Target, a DUF2605 domain-containing protein from unclassified Spirulina: MRSPEPSELVPALLEPLLDDFLYWFGQSIDRLETAPLAFMDAAEQQQLLQSIQTAVQEVRSAKALLQATGVGVAPETLATWHHWVMQGWHVAQQQRSAESASGDDNIQQQ

Starting binder, a nanobody: QVQLVESGGGLVQAGGSLRLSCAASGITISTALMGWYRQAPGKERELVAGIYVFVGLTYYADSVKGRFTISRDNAKNTVYLQMNSLKPEDTAVYYCAALDRYSERPEYWGQGTQVTVSS

Predicted structure:
Amino acid sequence: MRSPEPSELVPALLEPLLDDFLYWFGQSIDRLETAPLAFMDAAEQQQLLQSIQTAVQEVRSAKALLQATGVGVAPETLATWHHWVMQGWHVAQQQRSAESASGDDNIQQQ
Amino acid sequence: QVQLVESGGGLVQAGGSLRLSCAASGITISTALMGWYRQAPGKERELVAGIYVFVGLTYYADSVKGRFTISRDNAKNTVYLQMNSLKPEDTAVYYCAALDRYSERPEYWGQGTQVTVSS
């Protein structure tokens, strides 16, 4: 099945999703801006940062439009934002793995 | 206490299928971003698929698009990874992971389940 669920979102579900995107994007931007990451080429890190910063502006605009008019977001656009959330998560995982180089990944994990 | 328990791994011939399950306890997956990662010997851990369980929004790595499907069953608090048309390069330990912005930990991981694809 294609992913019709995002195109079928009622407005009450869409706004919390947009807020979650902004939350995760904020975490990723903080990470990407804090220091060069040893496991990433500097140009790749800057490209990812710029892509996520652009996504933040798009989500903010979509949220404003949703609030003003009730107009939703195309499924393809939601999928693009989700892609950036997942890329940010992957970078966070890579950073935690690199920080645990003297031990395994279960430091401070239950 | 949060636990993620993977199951469904095993040995399968190339071209075959497996279905992985990740049963969660201690968190409600409906508010979480859930994912499957894999790690082959000598390689970095790789993001395979993700699902924003809240709305069912999915993500796939290019290497698995069209072959793998992530899904969820909110009533069972469980996420699945259906793996079809398996290739030897899919051989890895598969880990279930969760991000939940409402919990005190940044992320949770399962123990992993081995998938071995033989030629």
């Amino acid at each position: 099945m294609r992913s019709p669920e995002p195109s079928e979102l009622v407005p009450a579900l869409l706004e919390p999703l947009l807020d979650d995107f902004l939350y995760w994007f904020g975490q990723s931007i903080d990470r990407l801006e804090t220091a060069p990451l040893a496991f990433m080429d500097a140009a790749e890190q800057q490209q990812l940062l710029q892509s996520i910063q652009t996504a933040v502006q798009e989500v903010r605009s979509a949220k404003a439009l949703l609030q003003a008019t009730g107009v939703g977001v195309a499924p393809e656009t939601l999928a693009t934002w989700h892609h950036w959330v997942m890329q940010g998560w992957h970078v966070a995982q890579q950073q935690r793995s690199a920080e645990s180089a003297s031990g395994d990944d279960n430091i401070q994990q239950q | 206490q949060v636990q993620l328990v993977e199951s469904g791994g095993g040995l399968v011939q190339a071209g075959g299928s497996l279905r992985l399950s990740c049963a969660a306890s201690g968190i409600t997956i409906s508010t979480a971003l859930m994912g499957w990662y894999r790690q082959a010997p000598g390689k970095e851990r790789e993001l395979v698929a993700g699902i924003y369980v809240f709305v069912g929004l999915t993500y796939y790595a290019d290497s698995v698009k069209g072959r793998f499907t992530i899904s969820r069953d909110n009533a069972k608090n469980t996420v699945y990874l259906q793996m079809n048309s398996l290739k030897p390069e899919d051989t890895a330990v598969y880990y279930c992971a969760a991000l939940d912005r409402y919990s005190e930990r940044p992320e949770y991981w399962g123990q992993g389940t081995q998938v071995t694809v033989s030629s």

The site is largely helical. One stretch of the target presents Leu13, Leu17, Asp20, Phe21, Tyr23 and Trp24, and another presents His82, His83, Met86, Trp89 and Arg96. The binder meets them with CDR2, CDR3 and nearby framework.

All structures and effects here are model predictions, and experiments might show something different. Numbering is sequential along each chain, with no antibody scheme. Each step edits the baseline, the best binder so far.

## Step 1: Leu99 and Arg105

What follows from Leu99→Met and Arg105→His in CDR3? Leu99 packs against target Trp24 and Trp89, while Arg105 has no stable partner.

The pair is expected to reduce affinity and is dropped. Met99 reaches both tryptophans and His105 stays free, so the contacts leave the decline unexplained.

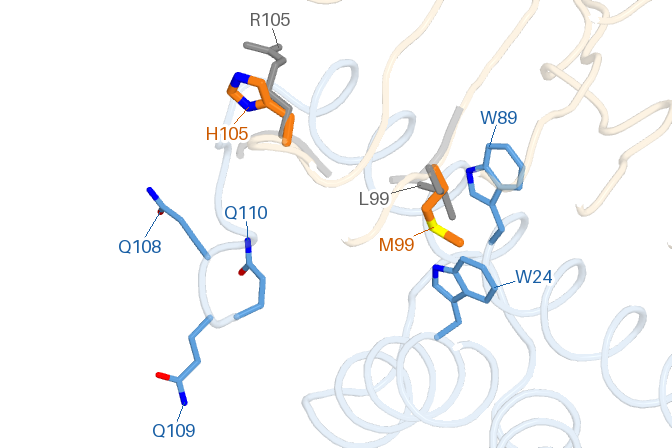
Leu99→Met and Arg105→His with target Trp24 and Trp89; old side chains are gray, new ones orange and target residues blue. Throughout, dashed lines are the polar contacts of just the one model drawn; the text follows the consensus of the predictions, so the two can differ.

## Step 2: Tyr52 and Arg105

How does Tyr52→Met fare alongside Arg105→His? In CDR2, Tyr52 lies against target Leu17, Asp20, Phe21 and His82, hydrogen-bonding to Asp20.

The modelled interface deteriorates, so the baseline stands. Met52 loses Asp20, and binder Leu57 loses its backbone hydrogen bond to His82. A ring may fill this space better, though His105 could contribute.

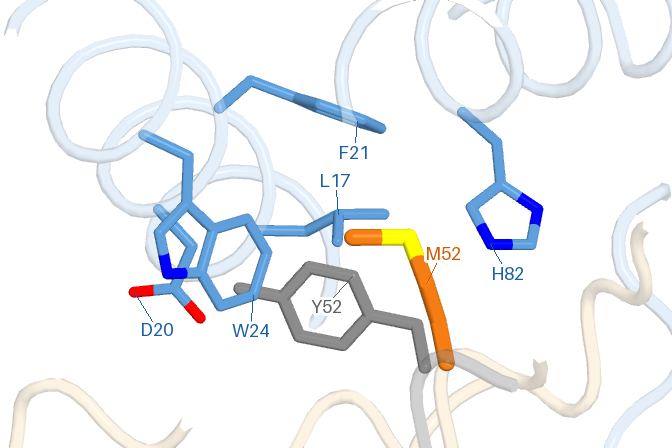
Tyr52→Met with target Leu17, Asp20, Phe21 and His82.

## Step 3: Tyr59 and Arg101

What about Tyr59→Phe with Arg101→Gly? Tyr59 rests on target His83 and Met86 and hydrogen-bonds to Gln87. Arg101 lies along target Tyr23 and Trp24 and forms a salt bridge with Asp20.

This variant is far less likely to bind, by the model, which cannot place it reliably. Removing polar links to both helices may be too costly. Neither edit stays.

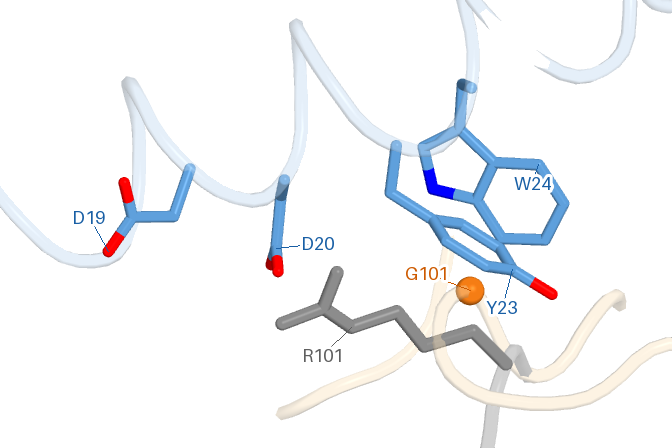
Arg101→Gly, overlaid on the earlier pose, with target Asp20, Tyr23 and Trp24.

## Step 4: Tyr59, Ala97 and Leu99

What do Tyr59→Arg, Ala97→Gly and Leu99→Ile do together? Tyr59 covers target Met86, while Ala97 and Leu99 both touch Trp89.

They are predicted to be strongly deleterious and are discarded. No dependable pose emerges, perhaps because the packing around Met86 and Trp89 is disturbed at once.

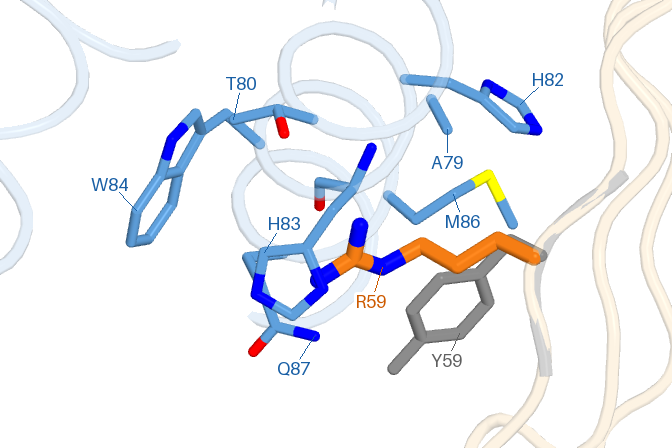
Tyr59→Arg, overlaid on the earlier pose, with target His83, Met86 and Gln87.

## Step 5: Tyr52, Leu99 and Arg105

Where do Tyr52→Leu, Leu99→Tyr and Arg105→Tyr lead? Tyr52 sits by target Phe21, Leu99 touches both tryptophans, and Arg105 is unpaired.

Predicted affinity falls sharply, and the baseline holds. With the pose uncertain, a missing ring at 52 and crowding at 99 are only possible explanations.

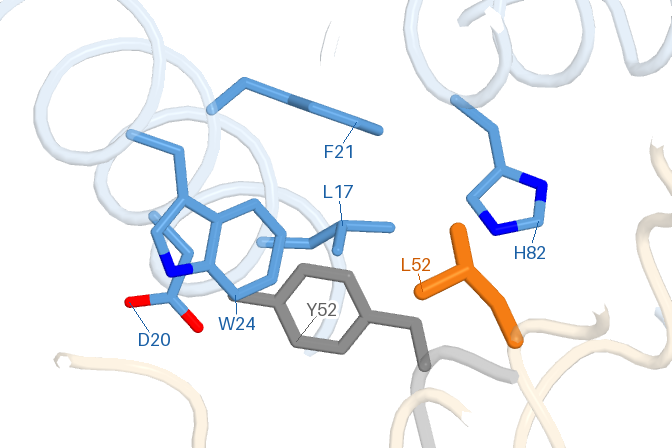
Tyr52→Leu with target Leu17, Asp20, Phe21 and His82.

## Step 6: Leu33, Val55 and Leu99

How does the binder respond to Leu33→Trp, Val55→Leu and Leu99→Arg? Leu33, in CDR1, grazes target His82, Val85, Met86 and Trp89. Val55 touches Leu17, and Leu99 the tryptophans.

The set is predicted to destabilize the complex greatly and is rejected. Trp33 hydrogen-bonds to His82 and Leu55 retains Leu17, but Arg99 misses Trp24. The pose shifts, pulling binder Tyr37 and Ala97 off Trp89. Added bulk and charge probably suit this aromatic patch poorly.

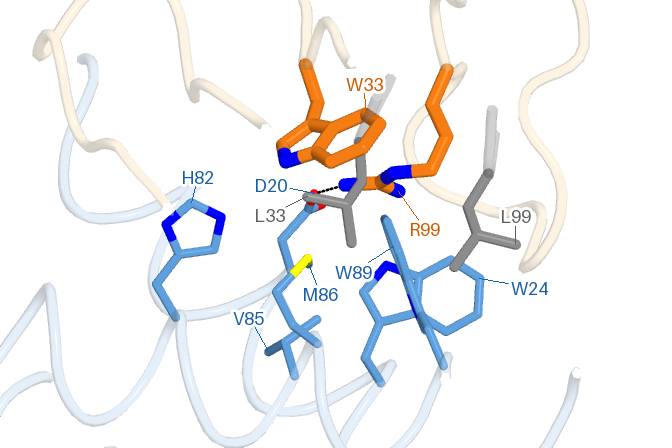
Leu33→Trp and Leu99→Arg with target Trp24, His82, Met86 and Trp89.

## Step 7: Thr31, Val53 and Phe54

What comes of Thr31→Asn, Val53→Pro and Phe54→Arg? Of the three, only Phe54 has a steady partner, target Leu13.

The modelled interface deteriorates badly, and none is kept. Arg54 forms a salt bridge with target Asp20, but the binder moves and its Tyr52 loses that same aspartate. Pro53 may be distorting CDR2.

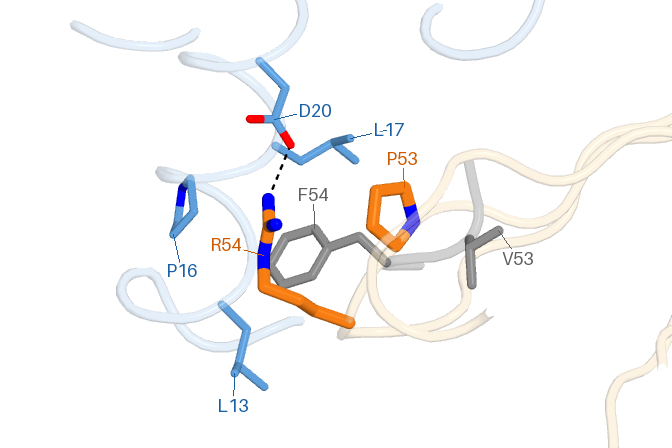
Phe54→Arg and Val53→Pro with target Leu13, Leu17 and Asp20.

## Step 8: Gly35 and Pro106

What happens with Gly35→Val and Pro106→Tyr? Gly35 only brushes target Trp89, and Pro106 only brushes Arg96.

These edits are expected to enhance affinity and become the baseline. Val35 packs against target Met86, while Tyr106 lightly meets Tyr23 and Trp24. Binder Tyr37 gains a hydrogen bond to His90, although Leu57 loses its bond to His82. Valine plausibly fills a gap that glycine leaves.

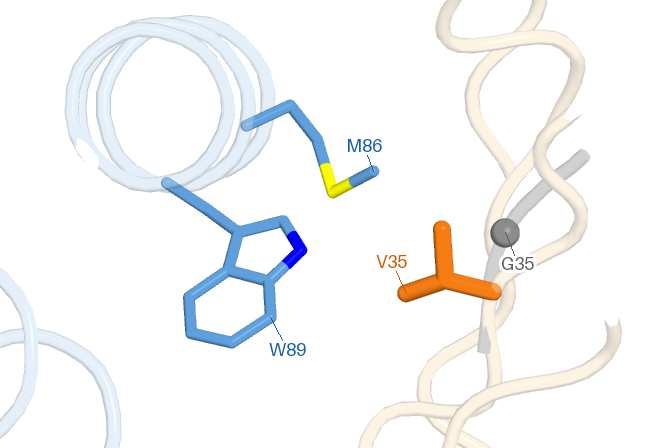
Gly35→Val with target Met86 and Trp89.

## Step 9: Tyr59

What does Tyr59→Trp do alone? The tyrosine now touches target His82, His83 and Met86 and hydrogen-bonds to Gln87.

The edit is predicted to be beneficial and joins the baseline. Trp59 keeps all three packing partners and hydrogen-bonds to His83 instead. Its broader ring probably covers this part of the helix more fully.

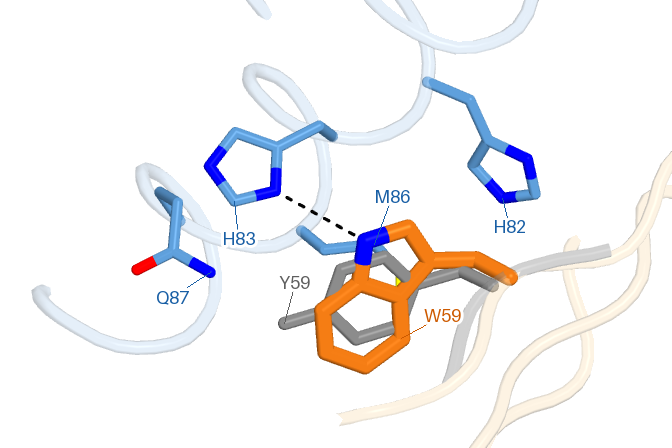
Tyr59→Trp with target His82, His83, Met86 and Gln87.

## Step 10: Leu57

How much does Leu57→Val matter? The leucine packs against target Leu78 and His82.

The binder becomes much less likely to bind, by the model, so leucine stays. Val57 trades His82 for target Ala79, while binder Tyr52 loses Asp20 and Phe54 loses Leu17. Leucine's extra reach seems to seat the whole of CDR2.

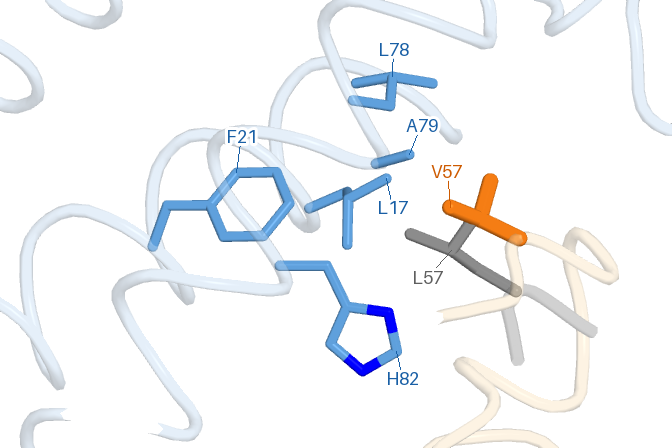
Leu57→Val with target Leu78, Ala79 and His82.

## Step 11: Leu57 and Asp100

What about Leu57→Pro with Asp100→Asn? Leu57 spans target Leu78 and His82, and Asp100 skims Trp24.

A large drop in affinity is predicted, and both are set aside. Asn100 still skims Trp24. Pro57 makes a backbone hydrogen bond to His82 but stops packing against it, and binder Phe54 again leaves Leu17. As with valine, a shorter side chain may be the problem.

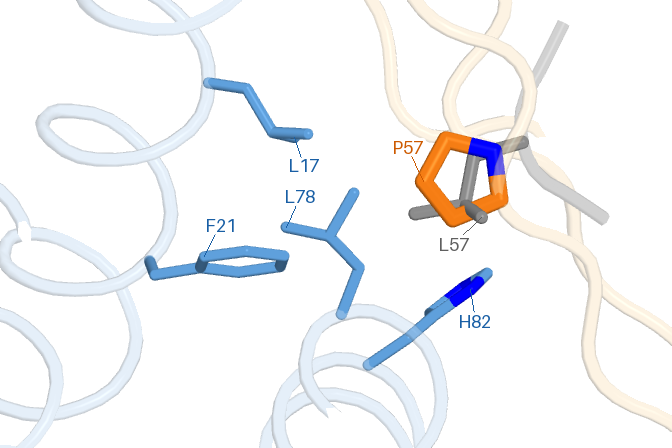
Leu57→Pro with target Leu78 and His82.

## Step 12: Val35

What is the effect of Val35→Pro? The valine rests on target Met86.

Proline is predicted to destabilize the complex severely, so valine remains. Pro35 touches Trp89 instead of Met86. Lacking a backbone NH, it may also disturb the binder's β-strand.

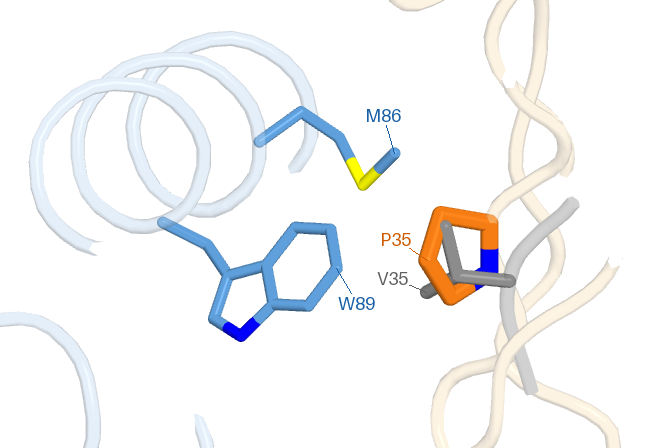
Val35→Pro with target Met86 and Trp89.

## Step 13: Leu33, Leu99 and Tyr106

How do Leu33→Phe, Leu99→Gly and Tyr106→Asn combine? Leu33 touches target His82 and Met86, Leu99 the tryptophans, and Tyr106 touches Tyr23.

The combination is predicted to be neutral, leaving the baseline unchanged. Gly99 hardly reaches the tryptophans, but Phe33 now packs against both and against Val85, while Asn106 hydrogen-bonds to Tyr23. The new ring appears to take over leucine's job from another position.

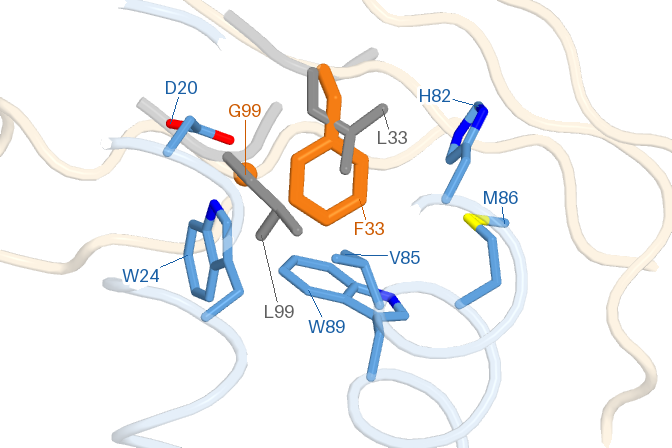
Leu33→Phe and Leu99→Gly with target Trp24, Val85 and Trp89.

## Step 14: Leu99 and Arg101

What results from Leu99→Tyr with Arg101→Pro? Leu99 contacts the target's tryptophans, and Arg101 lies along Asp19 and Tyr23, pairing with Asp20.

The pair is expected to reduce affinity drastically and is dropped. No reliable pose is found. Proline cannot form the salt bridge, and tyrosine may crowd the tryptophans.

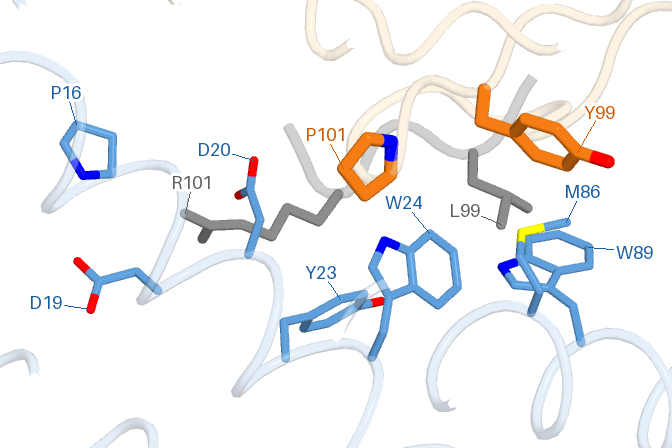
Arg101→Pro and Leu99→Tyr with target Asp20, Tyr23, Trp24 and Trp89.

## Step 15: Arg101, Arg105 and Tyr108

What about Arg101→Tyr, Arg105→Ile and Tyr108→Ser? Only Arg101 steadily engages the target, notably at Asp20.

By the model, binding becomes far less likely, so the baseline stands. The pose is again unresolved. Every replacement of Arg101 has ended this way, suggesting that its charge matters, though other edits always accompany it.

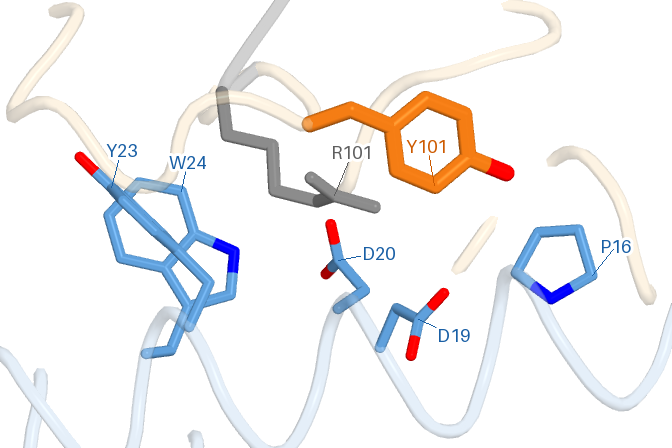
Arg101→Tyr, overlaid on the earlier pose, with target Asp19, Asp20 and Tyr23.

## Step 16: Val35 and Trp59

What do Val35→Trp and Trp59→Asp bring? Both old residues touch target Met86, and Trp59 also covers His82 and His83.

The modelled interface deteriorates markedly, and neither is kept. Trp35 reaches Met86 and Trp89, while Asp59 hydrogen-bonds to His83 but loses His82. The pose shifts and binder Leu33 leaves His82 and Met86, suggesting too much bulk at 35, too little at 59, or both.

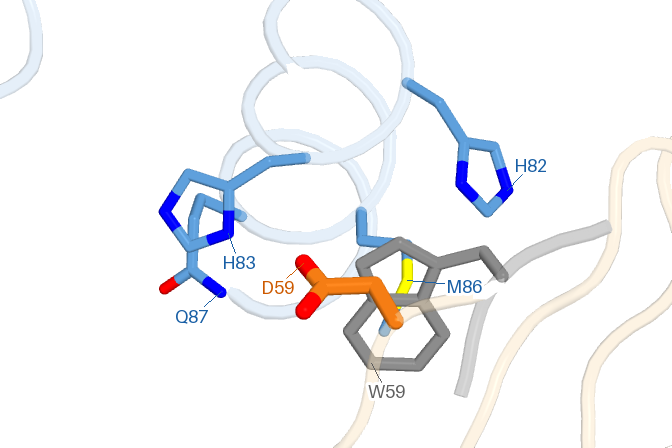
Trp59→Asp with target His82, His83 and Met86.

## Step 17: Ser30, Tyr52 and Phe54

How do Ser30→Ile, Tyr52→Phe and Phe54→Arg fare? Ser30 has no stable partner, Tyr52 hydrogen-bonds to target Asp20, and Phe54 touches Leu13, Pro16 and Leu17.

Together they are predicted to stabilize the complex, giving a new baseline. Phe52 keeps tyrosine's packing without the hydrogen bond, so the ring seems to matter more than the hydroxyl. Arg54 touches only Leu13, which binder Val55 now also reaches, and Ile30 stays free. The contacts do not reveal which edit helps.

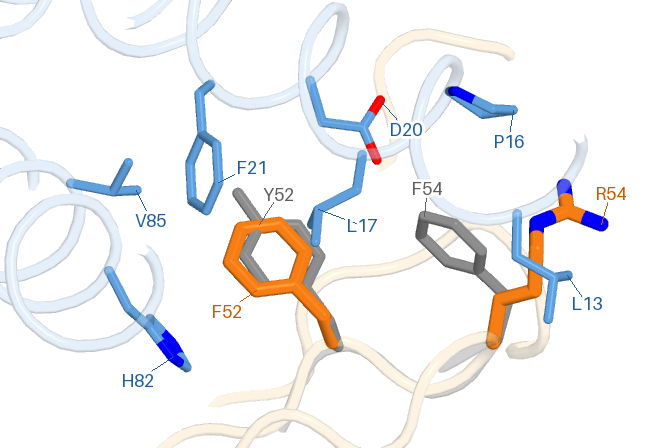
Tyr52→Phe and Phe54→Arg with target Leu13, Leu17, Asp20 and Phe21.

## Step 18: Tyr106

What does Tyr106→Pro, a return to the starting residue, do? The tyrosine packs against target Tyr23.

Predicted affinity is about the same, and the baseline keeps tyrosine. Pro106 merely brushes Trp24. The Tyr23 contact looks dispensable, which suggests that Val35 supplies most of the gain in step 8.

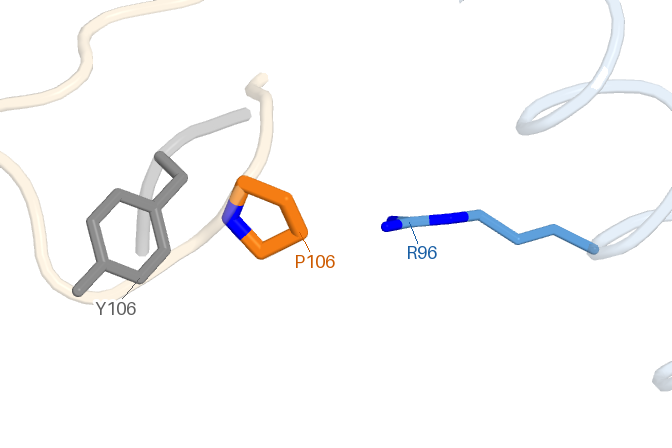
Tyr106→Pro, with the old binder overlaid on the new pose, and target Arg96.

## The resulting design

The best design comes from step 17 and carries Ser30→Ile, Gly35→Val, Tyr52→Phe, Phe54→Arg, Tyr59→Trp and Pro106→Tyr. It is far more likely to bind than the start, by the model, and its interface is confidently predicted.

Its sequence: QVQLVESGGGLVQAGGSLRLSCAASGITIITALMVWYRQAPGKERELVAGIFVRVGLTWYADSVKGRFTISRDNAKNTVYLQMNSLKPEDTAVYYCAALDRYSERYEYWGQGTQVTVSS

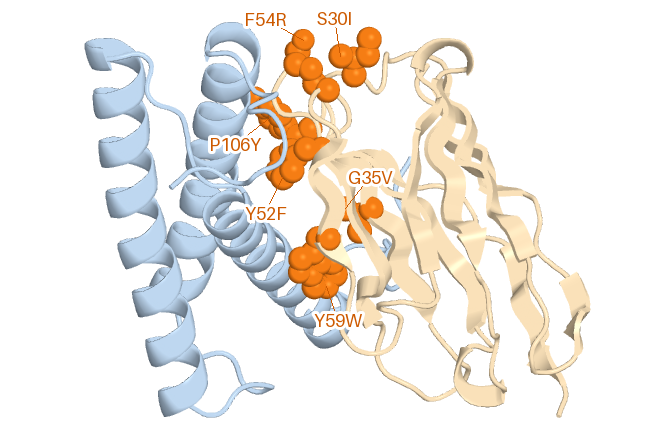
The final complex, with the target pale blue, the binder pale orange and side chains that differ from the start as orange spheres.

Against this target, the predictions favor close hydrophobic packing across both helices. The binder does best with an aromatic ring at 52 against Leu17 and Phe21, leucine at 57 against Leu78 and His82, tryptophan at 59 over His83 and Met86, and a compact valine at 35 beside Met86. Target Trp24 and Trp89 appear to want nonpolar cover, from binder Leu99 or possibly Phe33.

Around this core, the favored design pairs binder Arg101 with target Asp20 and binder Glu107 with target Arg96, while position 106 is tolerant. The predictions argue against shortening Leu57 or putting proline at 35 and, less directly, against removing Arg101 or placing tyrosine or arginine at 99. They also disfavor new polar contacts that come at the price of a shifted pose.